Designing a minibinder against Csn2 from Dialister

A methionine on a strand of the target lay at the heart of this site, offering a greasy surface among polar and charged neighbours. The target was the type II-A CRISPR-associated protein Csn2 from Dialister, and the binder was a helical miniprotein of 82 residues.

Target sequence: MKLVHQDWEKAVILNDEKVPLISIENPLCLYHTLKELEEESRTGIGNFMLSEDSQILDMKKRFLFVASPWDMDLNDRKLTTKLLLRLTGEAQNEIYERKSEELCSAIQNWLEKLTMDMPLPVTYDLDVDLEALLKAFHVHLEEQGESLAEKMLIFMKSWDILCGETAFAFYGFRNLMSPEERPLFYENAKEENLNFVLLEGPCHDTIEAEDLFIIDKDLCQIFE

Starting binder: GLIRKLRRAIQINADREGPNTPFARYLVPRADGYLARLANGEELSDEDKDNAIDRLLMVIKRYPEDEELVDMAYRVIAEIEQ

Predicted starting complex, target first:
Amino acid sequence: MKLVHQDWEKAVILNDEKVPLISIENPLCLYHTLKELEEESRTGIGNFMLSEDSQILDMKKRFLFVASPWDMDLNDRKLTTKLLLRLTGEAQNEIYERKSEELCSAIQNWLEKLTMDMPLPVTYDLDVDLEALLKAFHVHLEEQGESLAEKMLIFMKSWDILCGETAFAFYGFRNLMSPEERPLFYENAKEENLNFVLLEGPCHDTIEAEDLFIIDKDLCQIFE
Amino acid sequence: GLIRKLRRAIQINADREGPNTPFARYLVPRADGYLARLANGEELSDEDKDNAIDRLLMVIKRYPEDEELVDMAYRVIAEIEQ
């Protein structure tokens, strides 16, 4: 995957040997870049482009902008919706179809007995909504990971599995990892074939594993 | 030829948007630069080929309803990839 911007001289390659790191030293440019990323991740409209194999990808579906560690929620509505749809589909496959039908019949029998003596005209649907049943049990992803780096890996992998190959832009996360944690995180992310870019204001002490793109105070583009 | 027609179609859209838009100021000159080199028979480096493709995809994203432009742009992309 590549992330391209109308004003950028080169694409940012998300699945290369090195982790892409964008450092924007001009405050106004940083603000506008963050605003554009947020808007385009939501709408699919803007001056960015996500591409793969010479094809334009839908940024609304395939791209996430993460501006805060507190916005990394494994129980985001999109993720839980996909999880429940996938499990509902599996419950109706050749392996589980019969057991799911037996379970639904058992629930219907229980409802019949439960409502039999009620002195009110109680009724219910004959067909069981399996997705609603899963929601009633609060089927969801368990929050995991002790470090920020672990949480980032789990978050990205969960999106890739449930929603398809997804690209991520993380703003301000590089400085929330120690110099010891960064190389390990990069190695693990590469092993999992994750597509992401680190976006920061001014950066210091970059390492060989980082592919640095600088937009300086004068808006000059520097690729290292 | 195809490349000349594409360059003209891109320029027509740039003229409609006006000279001060980011499309006319940044995307068009960069895309046109690569197309001019191809029209002159220059063999682009692998990096320049990738950048040219990225610029043409941006043009396609900008004008998805201009079916003739989109078709020509994808055909030029296919030629670059060969």
């Amino acid at each position: 995957m590549k992330l391209v911007h109308q004003d950028w001289e080169k694409a940012v390659i998300l699945n290369d040997e090195k982790v892409p790191l964008i450092s924007i030293e001009n405050p106004l440019c940083l603000y506008h870049t963050l605003k554009e990323l947020e808007e385009e991740s939501r709408t699919g409209i803007g001056n960015f482009m996500l591409s793969e194999d010479s094809q334009i990808l839908d940024m609304k579906k395939r791209f996430l902008f993460v501006a805060s560690p507190w916005d990394m929620d494994l129980n985001d509505r999109k993720l839980t919706t996909k999880l429940l749809l996938r499990l509902t589909g599996e419950a109706q496959n050749e392996i589980y179809e019969r057991k799911s039908e037996e379970l639904c019949s058992a629930i219907q029998n229980w409802l019949e007995k439960l409502t039999m003596d009620m002195p009110l005209p109680v009724t219910y649907d004959l067909d069981v909504d399996l997705e609603a049943l899963l929601k009633a049990f609060h089927v969801h992803l368990e929050e995991q990971g002790e470090s920020l780096a672990e949480k980032m890996l789990i978050f990205m992998k969960s999106w890739d599995i449930l929603c398809g190959e997804t690209a991520f832009a993380f703003y301000g996360f590089r400085n929330l990892m120690s110099p010891e944690e960064r190389p390990l995180f990069y190695e693990n992310a590469k092993e999992e074939n994750l597509n992401f870019v680190l976006l920061e204001g001014p950066c210091h002490d970059t390492i060989e594993a980082e592919d640095l793109f600088i937009i300086d105070k004068d808006l000059c583009q520097i690729f290292e | 030829g195809l490349i000349r027609k594409l360059r003209r179609a891109i320029q027509i859209n740039a003229d409609r948007e006006g000279p001060n838009t980011p499309f006319a100021r940044y995307l068009v000159p960069r895309a046109d630069g690569y197309l001019a080199r191809l029209a002159n028979g220059e063999e682009l480096s692998d990096e320049d080929k990738d950048n040219a493709i990225d610029r043409l995809l941006m043009v396609i994203k900008r004008y998805p309803e201009d079916e003739e432009l989109v078709d020509m742009a994808y055909r030029v992309i296919a030629e670059i990839e060969q």

A script chose the substitutions, making each mutant from the running best, which at first was the starting binder. Every structure and every judgement about binding here came from computational prediction, and nothing was measured.

Mutant 1. We began on binder helix 3, with glutamate in place of Asp54 and proline in place of Leu57. The aspartate had formed a salt bridge with target Lys2 and rested on Val4, while the leucine had nestled against target Met49, Ser54 and Ile56. With both substitutions, the binder was predicted to bind far worse. No reliable bound arrangement emerged, so there were no new contacts to inspect. Proline probably disrupted the helix, although the pair could not separate that effect from the glutamate's.

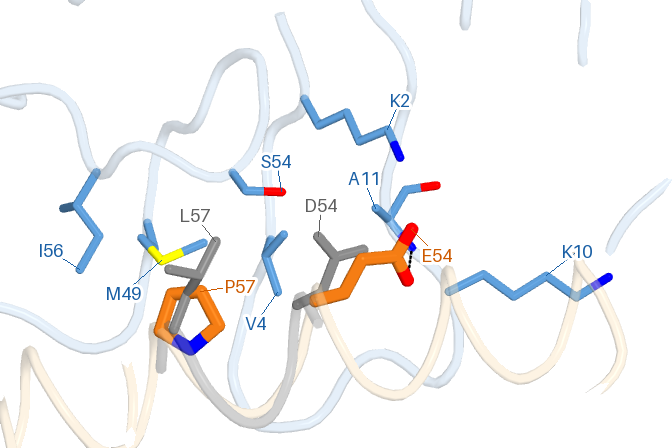
Glutamate in place of Asp54 and proline in place of Leu57, with old side chains gray, new ones orange, and target residues including Lys2, Val4, Met49 and Ile56 blue. Dashes in these pictures mark polar contacts in a single prediction; the text goes by what most predictions agree on, which may be fewer bonds.

Mutant 2. Next came tyrosine in place of Leu57, the binder residue lying against target Met49, Ser54 and Ile56. Predicted affinity fell sharply. Again the binder could not be placed with confidence. A likely reading was that a large, rigid ring did not fit the space that had held a leucine.

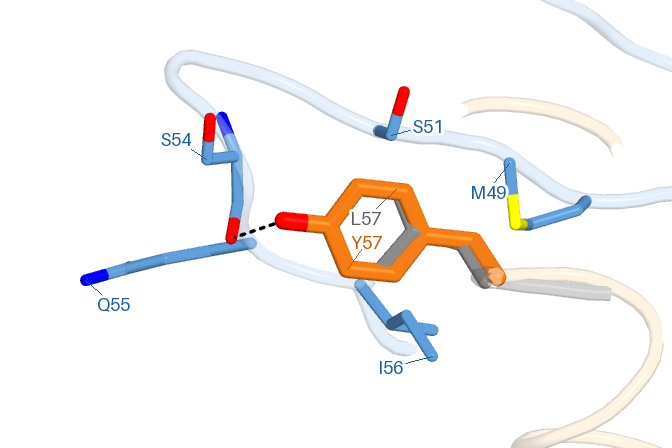
Tyrosine in place of Leu57, beside target Met49, Ser54 and Ile56.

Mutant 3. On binder helix 4, valine went in place of Ile77, which had only grazed target Ser54. The modelled association was about as strong as in the running best, so the starting design stayed. Valine grazed the same serine, and elsewhere binder Tyr26 lost its packing against target Asp7. One methyl group at the fringe apparently mattered little.

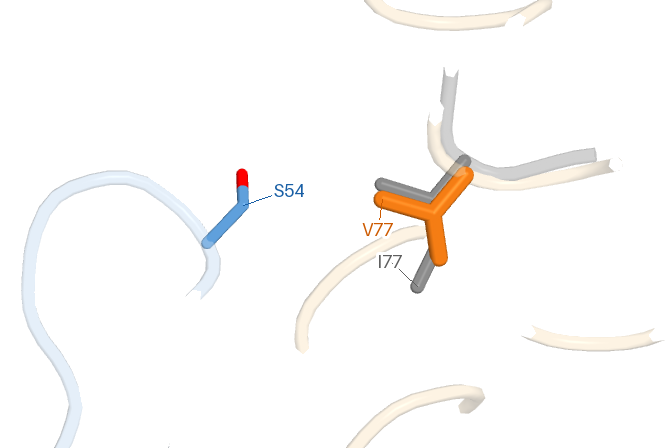
Valine in place of Ile77, near target Ser54.

Mutant 4. Binder helix 2 received arginine in place of Tyr26, whose ring had leaned on target Asp7. In the prediction this seemed to help binding, and the mutant became the running best. Arginine kept the packing and added a salt bridge to Asp7, while binder Phe23 came to rest on target Gln6. The gain probably came from answering an acidic loop residue with a long, positively charged side chain.

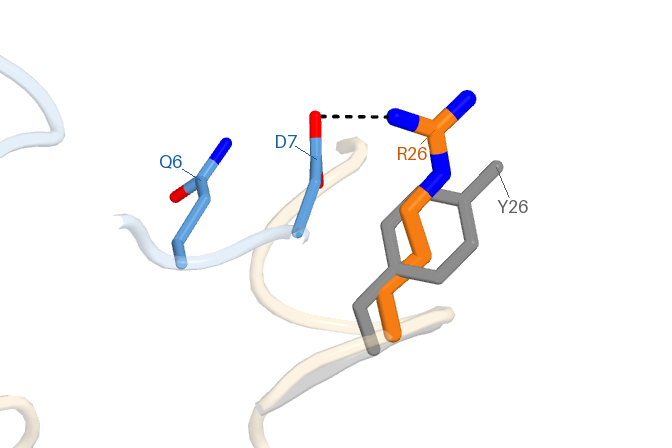
Arginine in place of Tyr26, with target Gln6 and Asp7.

Mutant 5. A turn away on that helix came arginine in place of Phe23, which had been resting on target Gln6. Taken on its own, the substitution appeared to disfavor binding in the model, and it was dropped. The arginine hydrogen-bonded to target Asn47, but neither it nor binder Leu27 now packed against Gln6. Binder Arg55 gained a hydrogen bond to the Gln6 backbone, and binder Met58 met target His5. These additions apparently did not repay uncovering the glutamine.

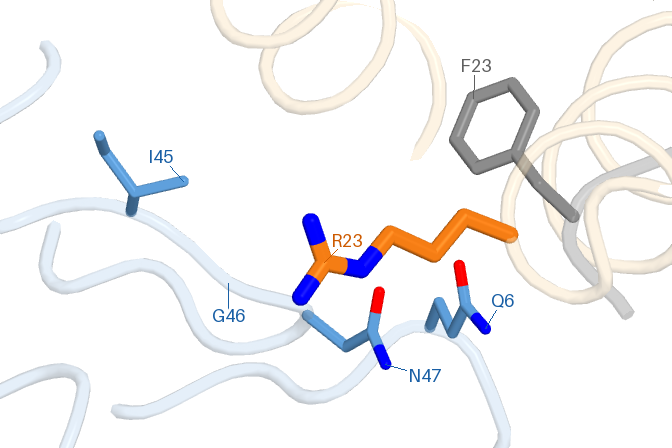
Arginine in place of Phe23, with target Gln6, Ile45, Gly46 and Asn47.

Mutant 6. This one combined alanine in place of Phe23 with tyrosine in place of Glu47. The phenylalanine had covered target Gln6, and the glutamate had formed a salt bridge with target Lys10. The computed verdict was that binding worsened, and neither substitution was kept. Alanine scarcely reached Gln6, and tyrosine lay against Lys10 without pairing its charge. Binder Arg55 and Met58 gained the same contacts as in the previous mutant. The lost ring, the lost salt bridge or both could have been responsible.

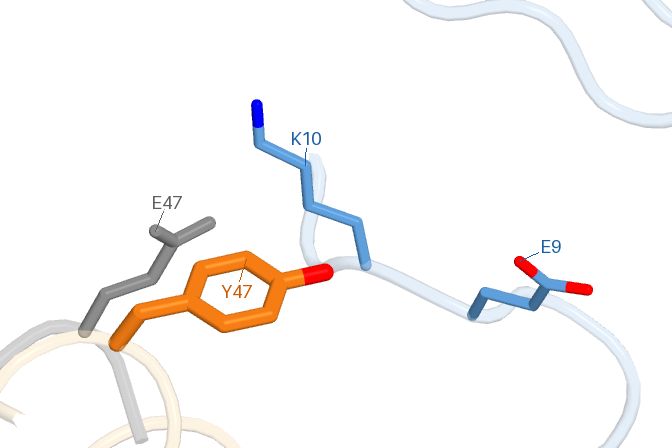
Tyrosine in place of Glu47, beside target Glu9 and Lys10.

Mutant 7. Glutamine went in place of Asn51, a helix 3 residue that had brushed target Glu9 and Lys10. By the prediction, this binder plausibly bound about as well as the running best, which stayed unchanged. The longer amide still only brushed those residues, so its extra reach seemed to find no partner. Binder Phe23 also lost its packing on target Gln6, here without evident cost.

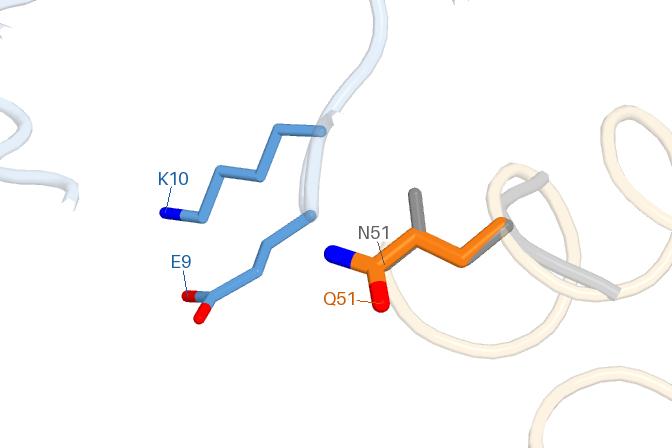
Glutamine in place of Asn51, near target Glu9 and Lys10.

Mutant 8. Then came threonine in place of Ile53, which had made glancing contact with target Ser54. Computed affinity was roughly maintained, and the running best kept its isoleucine. Threonine touched the serine just as lightly, suggesting that this position was too peripheral for a new hydroxyl to be useful.

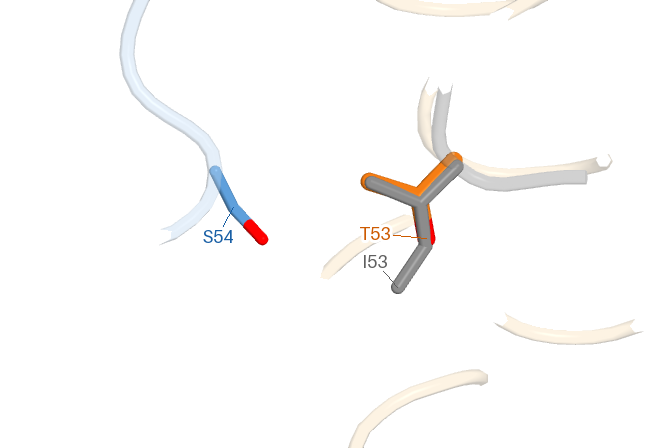
Threonine in place of Ile53, near target Ser54.

Mutant 9. Here we had phenylalanine in place of Leu57, the binder's contact with target Met49, Ser54 and Ile56. The predicted association was far weaker than in the running best. The ring touched all three residues and target Ser51 as well, so the contacts alone did not explain the loss. Together with the tyrosine result, it suggested that this surface suited a branched aliphatic side chain better than a flat aromatic one.

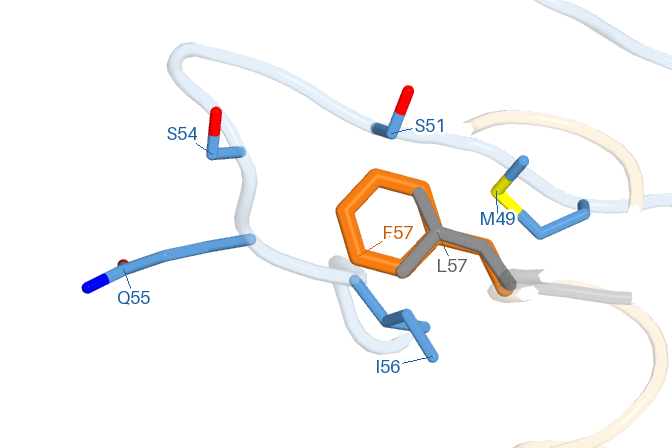
Phenylalanine in place of Leu57, among target Met49, Ser51, Ser54 and Ile56.

Mutant 10. This mutant carried phenylalanine in place of Leu27 and valine in place of Ile60. The leucine had lain against target Gln6, and the isoleucine against target Ile56. The pair seemed to help modelled binding, and both substitutions entered the running best. Each new residue kept its predecessor's partner. Binder Arg62 gained a hydrogen bond to target Gln6, while binder Arg30 lost one to the backbone of target Asp7. A broader face against the glutamine may have helped, but neither substitution could be credited from this pair alone.

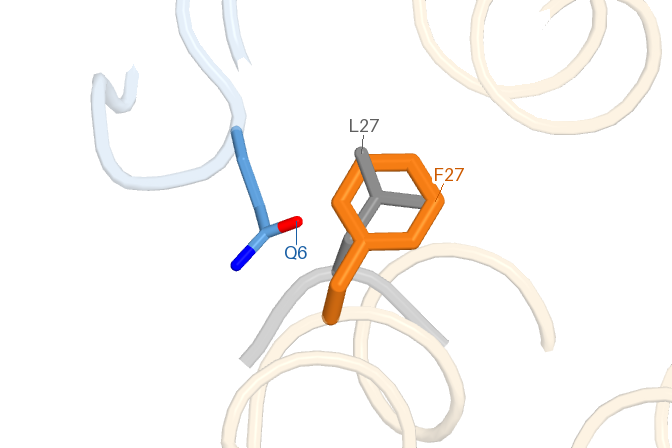
Phenylalanine in place of Leu27, beside target Gln6.

Mutant 11. Methionine then went in place of Phe27, the ring newly set against target Gln6. By itself, this appeared to weaken predicted binding, so phenylalanine stayed. Methionine still touched Gln6, but the hydrogen bond from binder Arg62 disappeared. Since leucine had also lacked that bond, the rigid ring may have helped to position the glutamine for it.

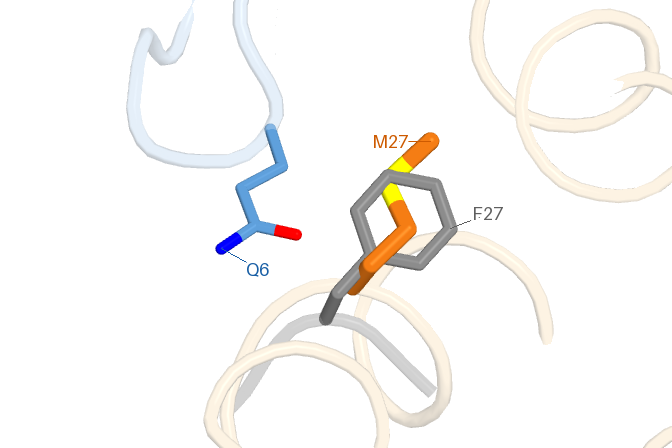
Methionine in place of Phe27, beside target Gln6.

Mutant 12. Methionine in place of Ile53 came with phenylalanine in place of Leu57. The isoleucine had skimmed target Ser54, and the leucine had fitted against target Met49, Ser54 and Ile56. The verdict of the prediction was poorer binding, and the pair was set aside. Methionine found no lasting contact, while phenylalanine retained all three partners. The ring's shape was again the likely problem, though the drop was milder than in mutant 9, which had been made from a different running best.

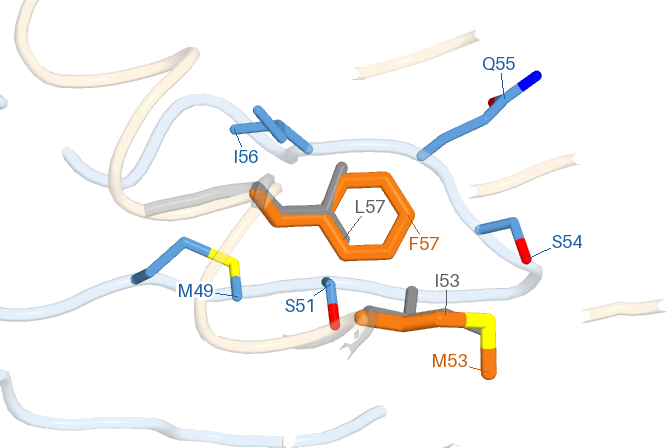
Phenylalanine in place of Leu57 and methionine in place of Ile53, with target Met49, Ser54 and Ile56.

Mutant 13. Next were isoleucine in place of Phe23, which had covered target Gln6, and aspartate in place of Glu81, which had hydrogen-bonded to target Ser54 from helix 4. With these two, the binder was expected to bind far worse. Isoleucine only skirted target Gln6 and Asn47, while aspartate kept the bond to Ser54. Binder Ile53 gained packing on that serine, and binder Arg55 bonded to the Gln6 backbone. Losing the ring was a plausible cause, in line with the other replacements of Phe23, but the shorter acid may have contributed.

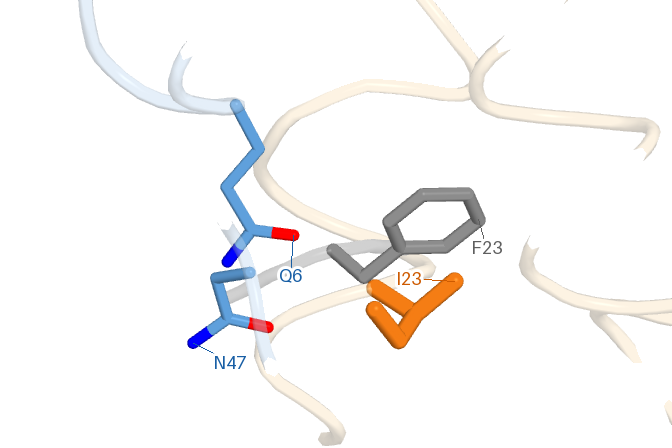
Isoleucine in place of Phe23, with target Gln6 and Asn47.

Mutant 14. Serine went in place of Asn51, and tyrosine in place of Glu81. The asparagine had lightly touched target Glu9 and Lys10, and the glutamate had hydrogen-bonded to target Ser54. Modelled affinity worsened, leaving the running best as it was. The new serine had no steady partner, while tyrosine both bonded to Ser54 and lay against it. These contacts offered no clear explanation.

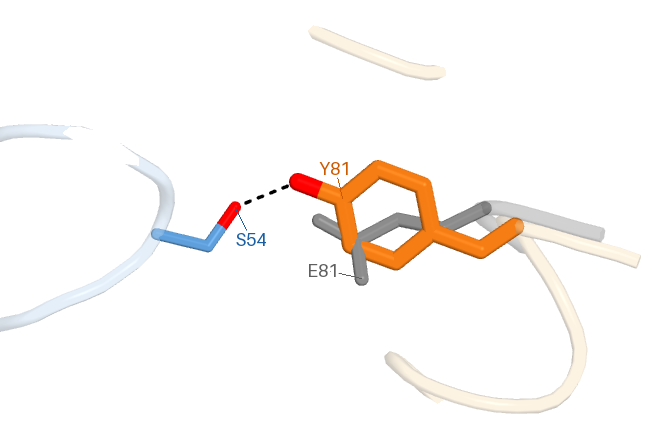
Tyrosine in place of Glu81, beside target Ser54.

Mutant 15. Glycine in place of Asp54 was paired with arginine in place of Glu81. The aspartate had bridged to target Lys2 and rested on Val4, and the glutamate had bonded to target Ser54. The computed association was much weaker than in the running best. Glycine lost the salt bridge and hardly reached target Val4 and Met49. Arginine bonded to and packed against Ser54, and also bonded to the backbone of target Asp53. Elsewhere, binder Arg26, Arg30 and Glu47 gained contacts, but binder Phe27 came off target Gln6 and binder Arg55 lost the backbone of target Trp8. Glycine may have both removed an anchor and loosened helix 3, although the charge reversal at binder position 81 could have shared the blame.

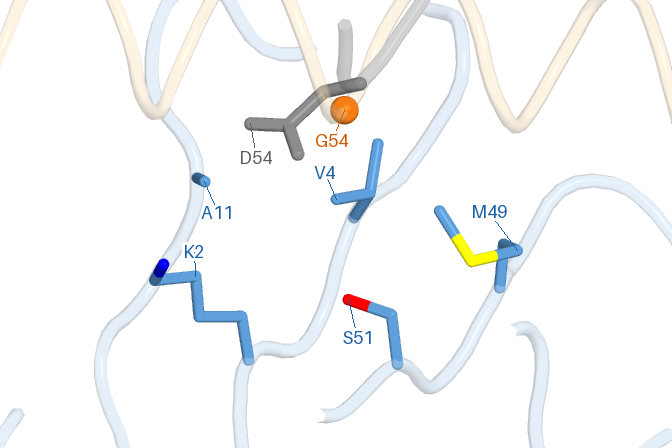
Glycine in place of Asp54, with target Lys2, Val4 and Met49.

Mutant 16. On binder helix 4, lysine went in place of Tyr74, which had just reached target Ser54 and Ile56. This seemed not to matter for predicted binding, and it was not carried forward. Lysine made no persistent contact with the target, so the tyrosine's faint contacts had probably contributed little.

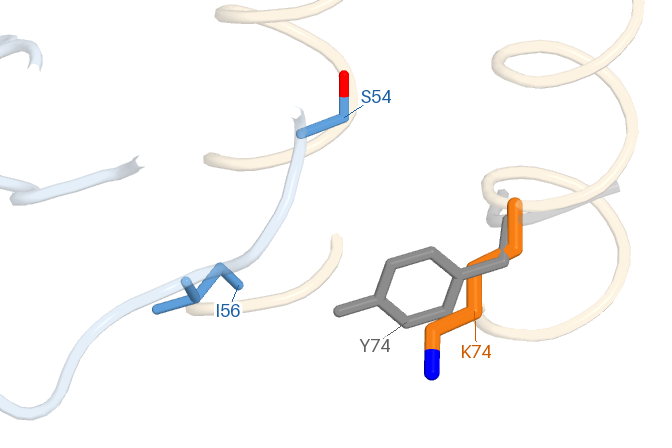
Lysine in place of Tyr74, near target Ser54 and Ile56.

Mutant 17. Valine in place of Glu47 came with leucine in place of Lys61. The glutamate had paired with target Lys10. Binder Lys61 had formed a salt bridge with target Glu40, hydrogen-bonded to the backbone of target Gly46 and Phe48, and lain along Met49. Taken together, the substitutions appeared to disfavor binding in the model, and neither was kept. Valine had no stable contact, and leucine offered only packing against target Met49 and Ile56. Hydrocarbon side chains presumably could not make up for the polar links, though the cost could not be divided between the two positions.

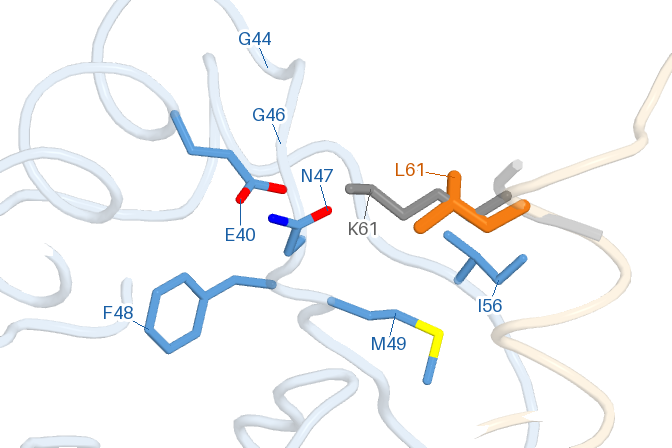
Leucine in place of Lys61, with target Glu40, Gly46, Phe48, Met49 and Ile56.

The best design overall was mutant 10, with arginine in place of Tyr26, phenylalanine in place of Leu27 and valine in place of Ile60. It was predicted to bind far better than the starting binder, and its interface was modelled with confidence.

Final binder: GLIRKLRRAIQINADREGPNTPFARRFVPRADGYLARLANGEELSDEDKDNAIDRLLMVVKRYPEDEELVDMAYRVIAEIEQ

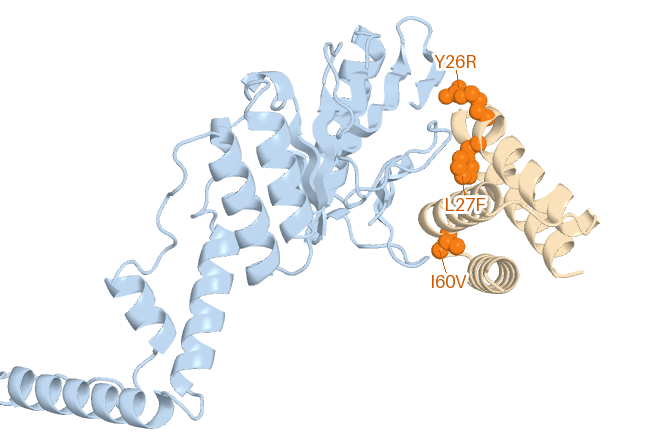
The whole final complex, with the target pale blue, the binder pale orange and the side chains that differ from the start as orange spheres.

So what did this target want from a binder? The predictions favored an aliphatic core on helix 3, with Leu57, Met58 and Val60 spread across target Val4, Met49 and Ile56. Leucine fared best of the residues tried at position 57. Around that core, the favored design matched charges, pairing binder Glu47 with target Lys10, binder Asp54 with target Lys2, and binder Lys61 with target Glu40, while binder Glu81 hydrogen-bonded to target Ser54. Those four binder residues were changed only in double mutants, so their separate worth remained uncertain. Binder Arg55 and Arg62 added hydrogen bonds to the target's loops but, like Met58, were never varied.

On helix 2, the predictions favored arginine at position 26, facing target Asp7, and phenylalanines at 23 and 27, against target Gln6. They were indifferent to the single substitutions at the binder's fringe positions 51, 53, 74 and 77. They argued against an aromatic ring or proline at 57, against giving up either helix 2 phenylalanine, and against trading the salt bridges for uncharged side chains.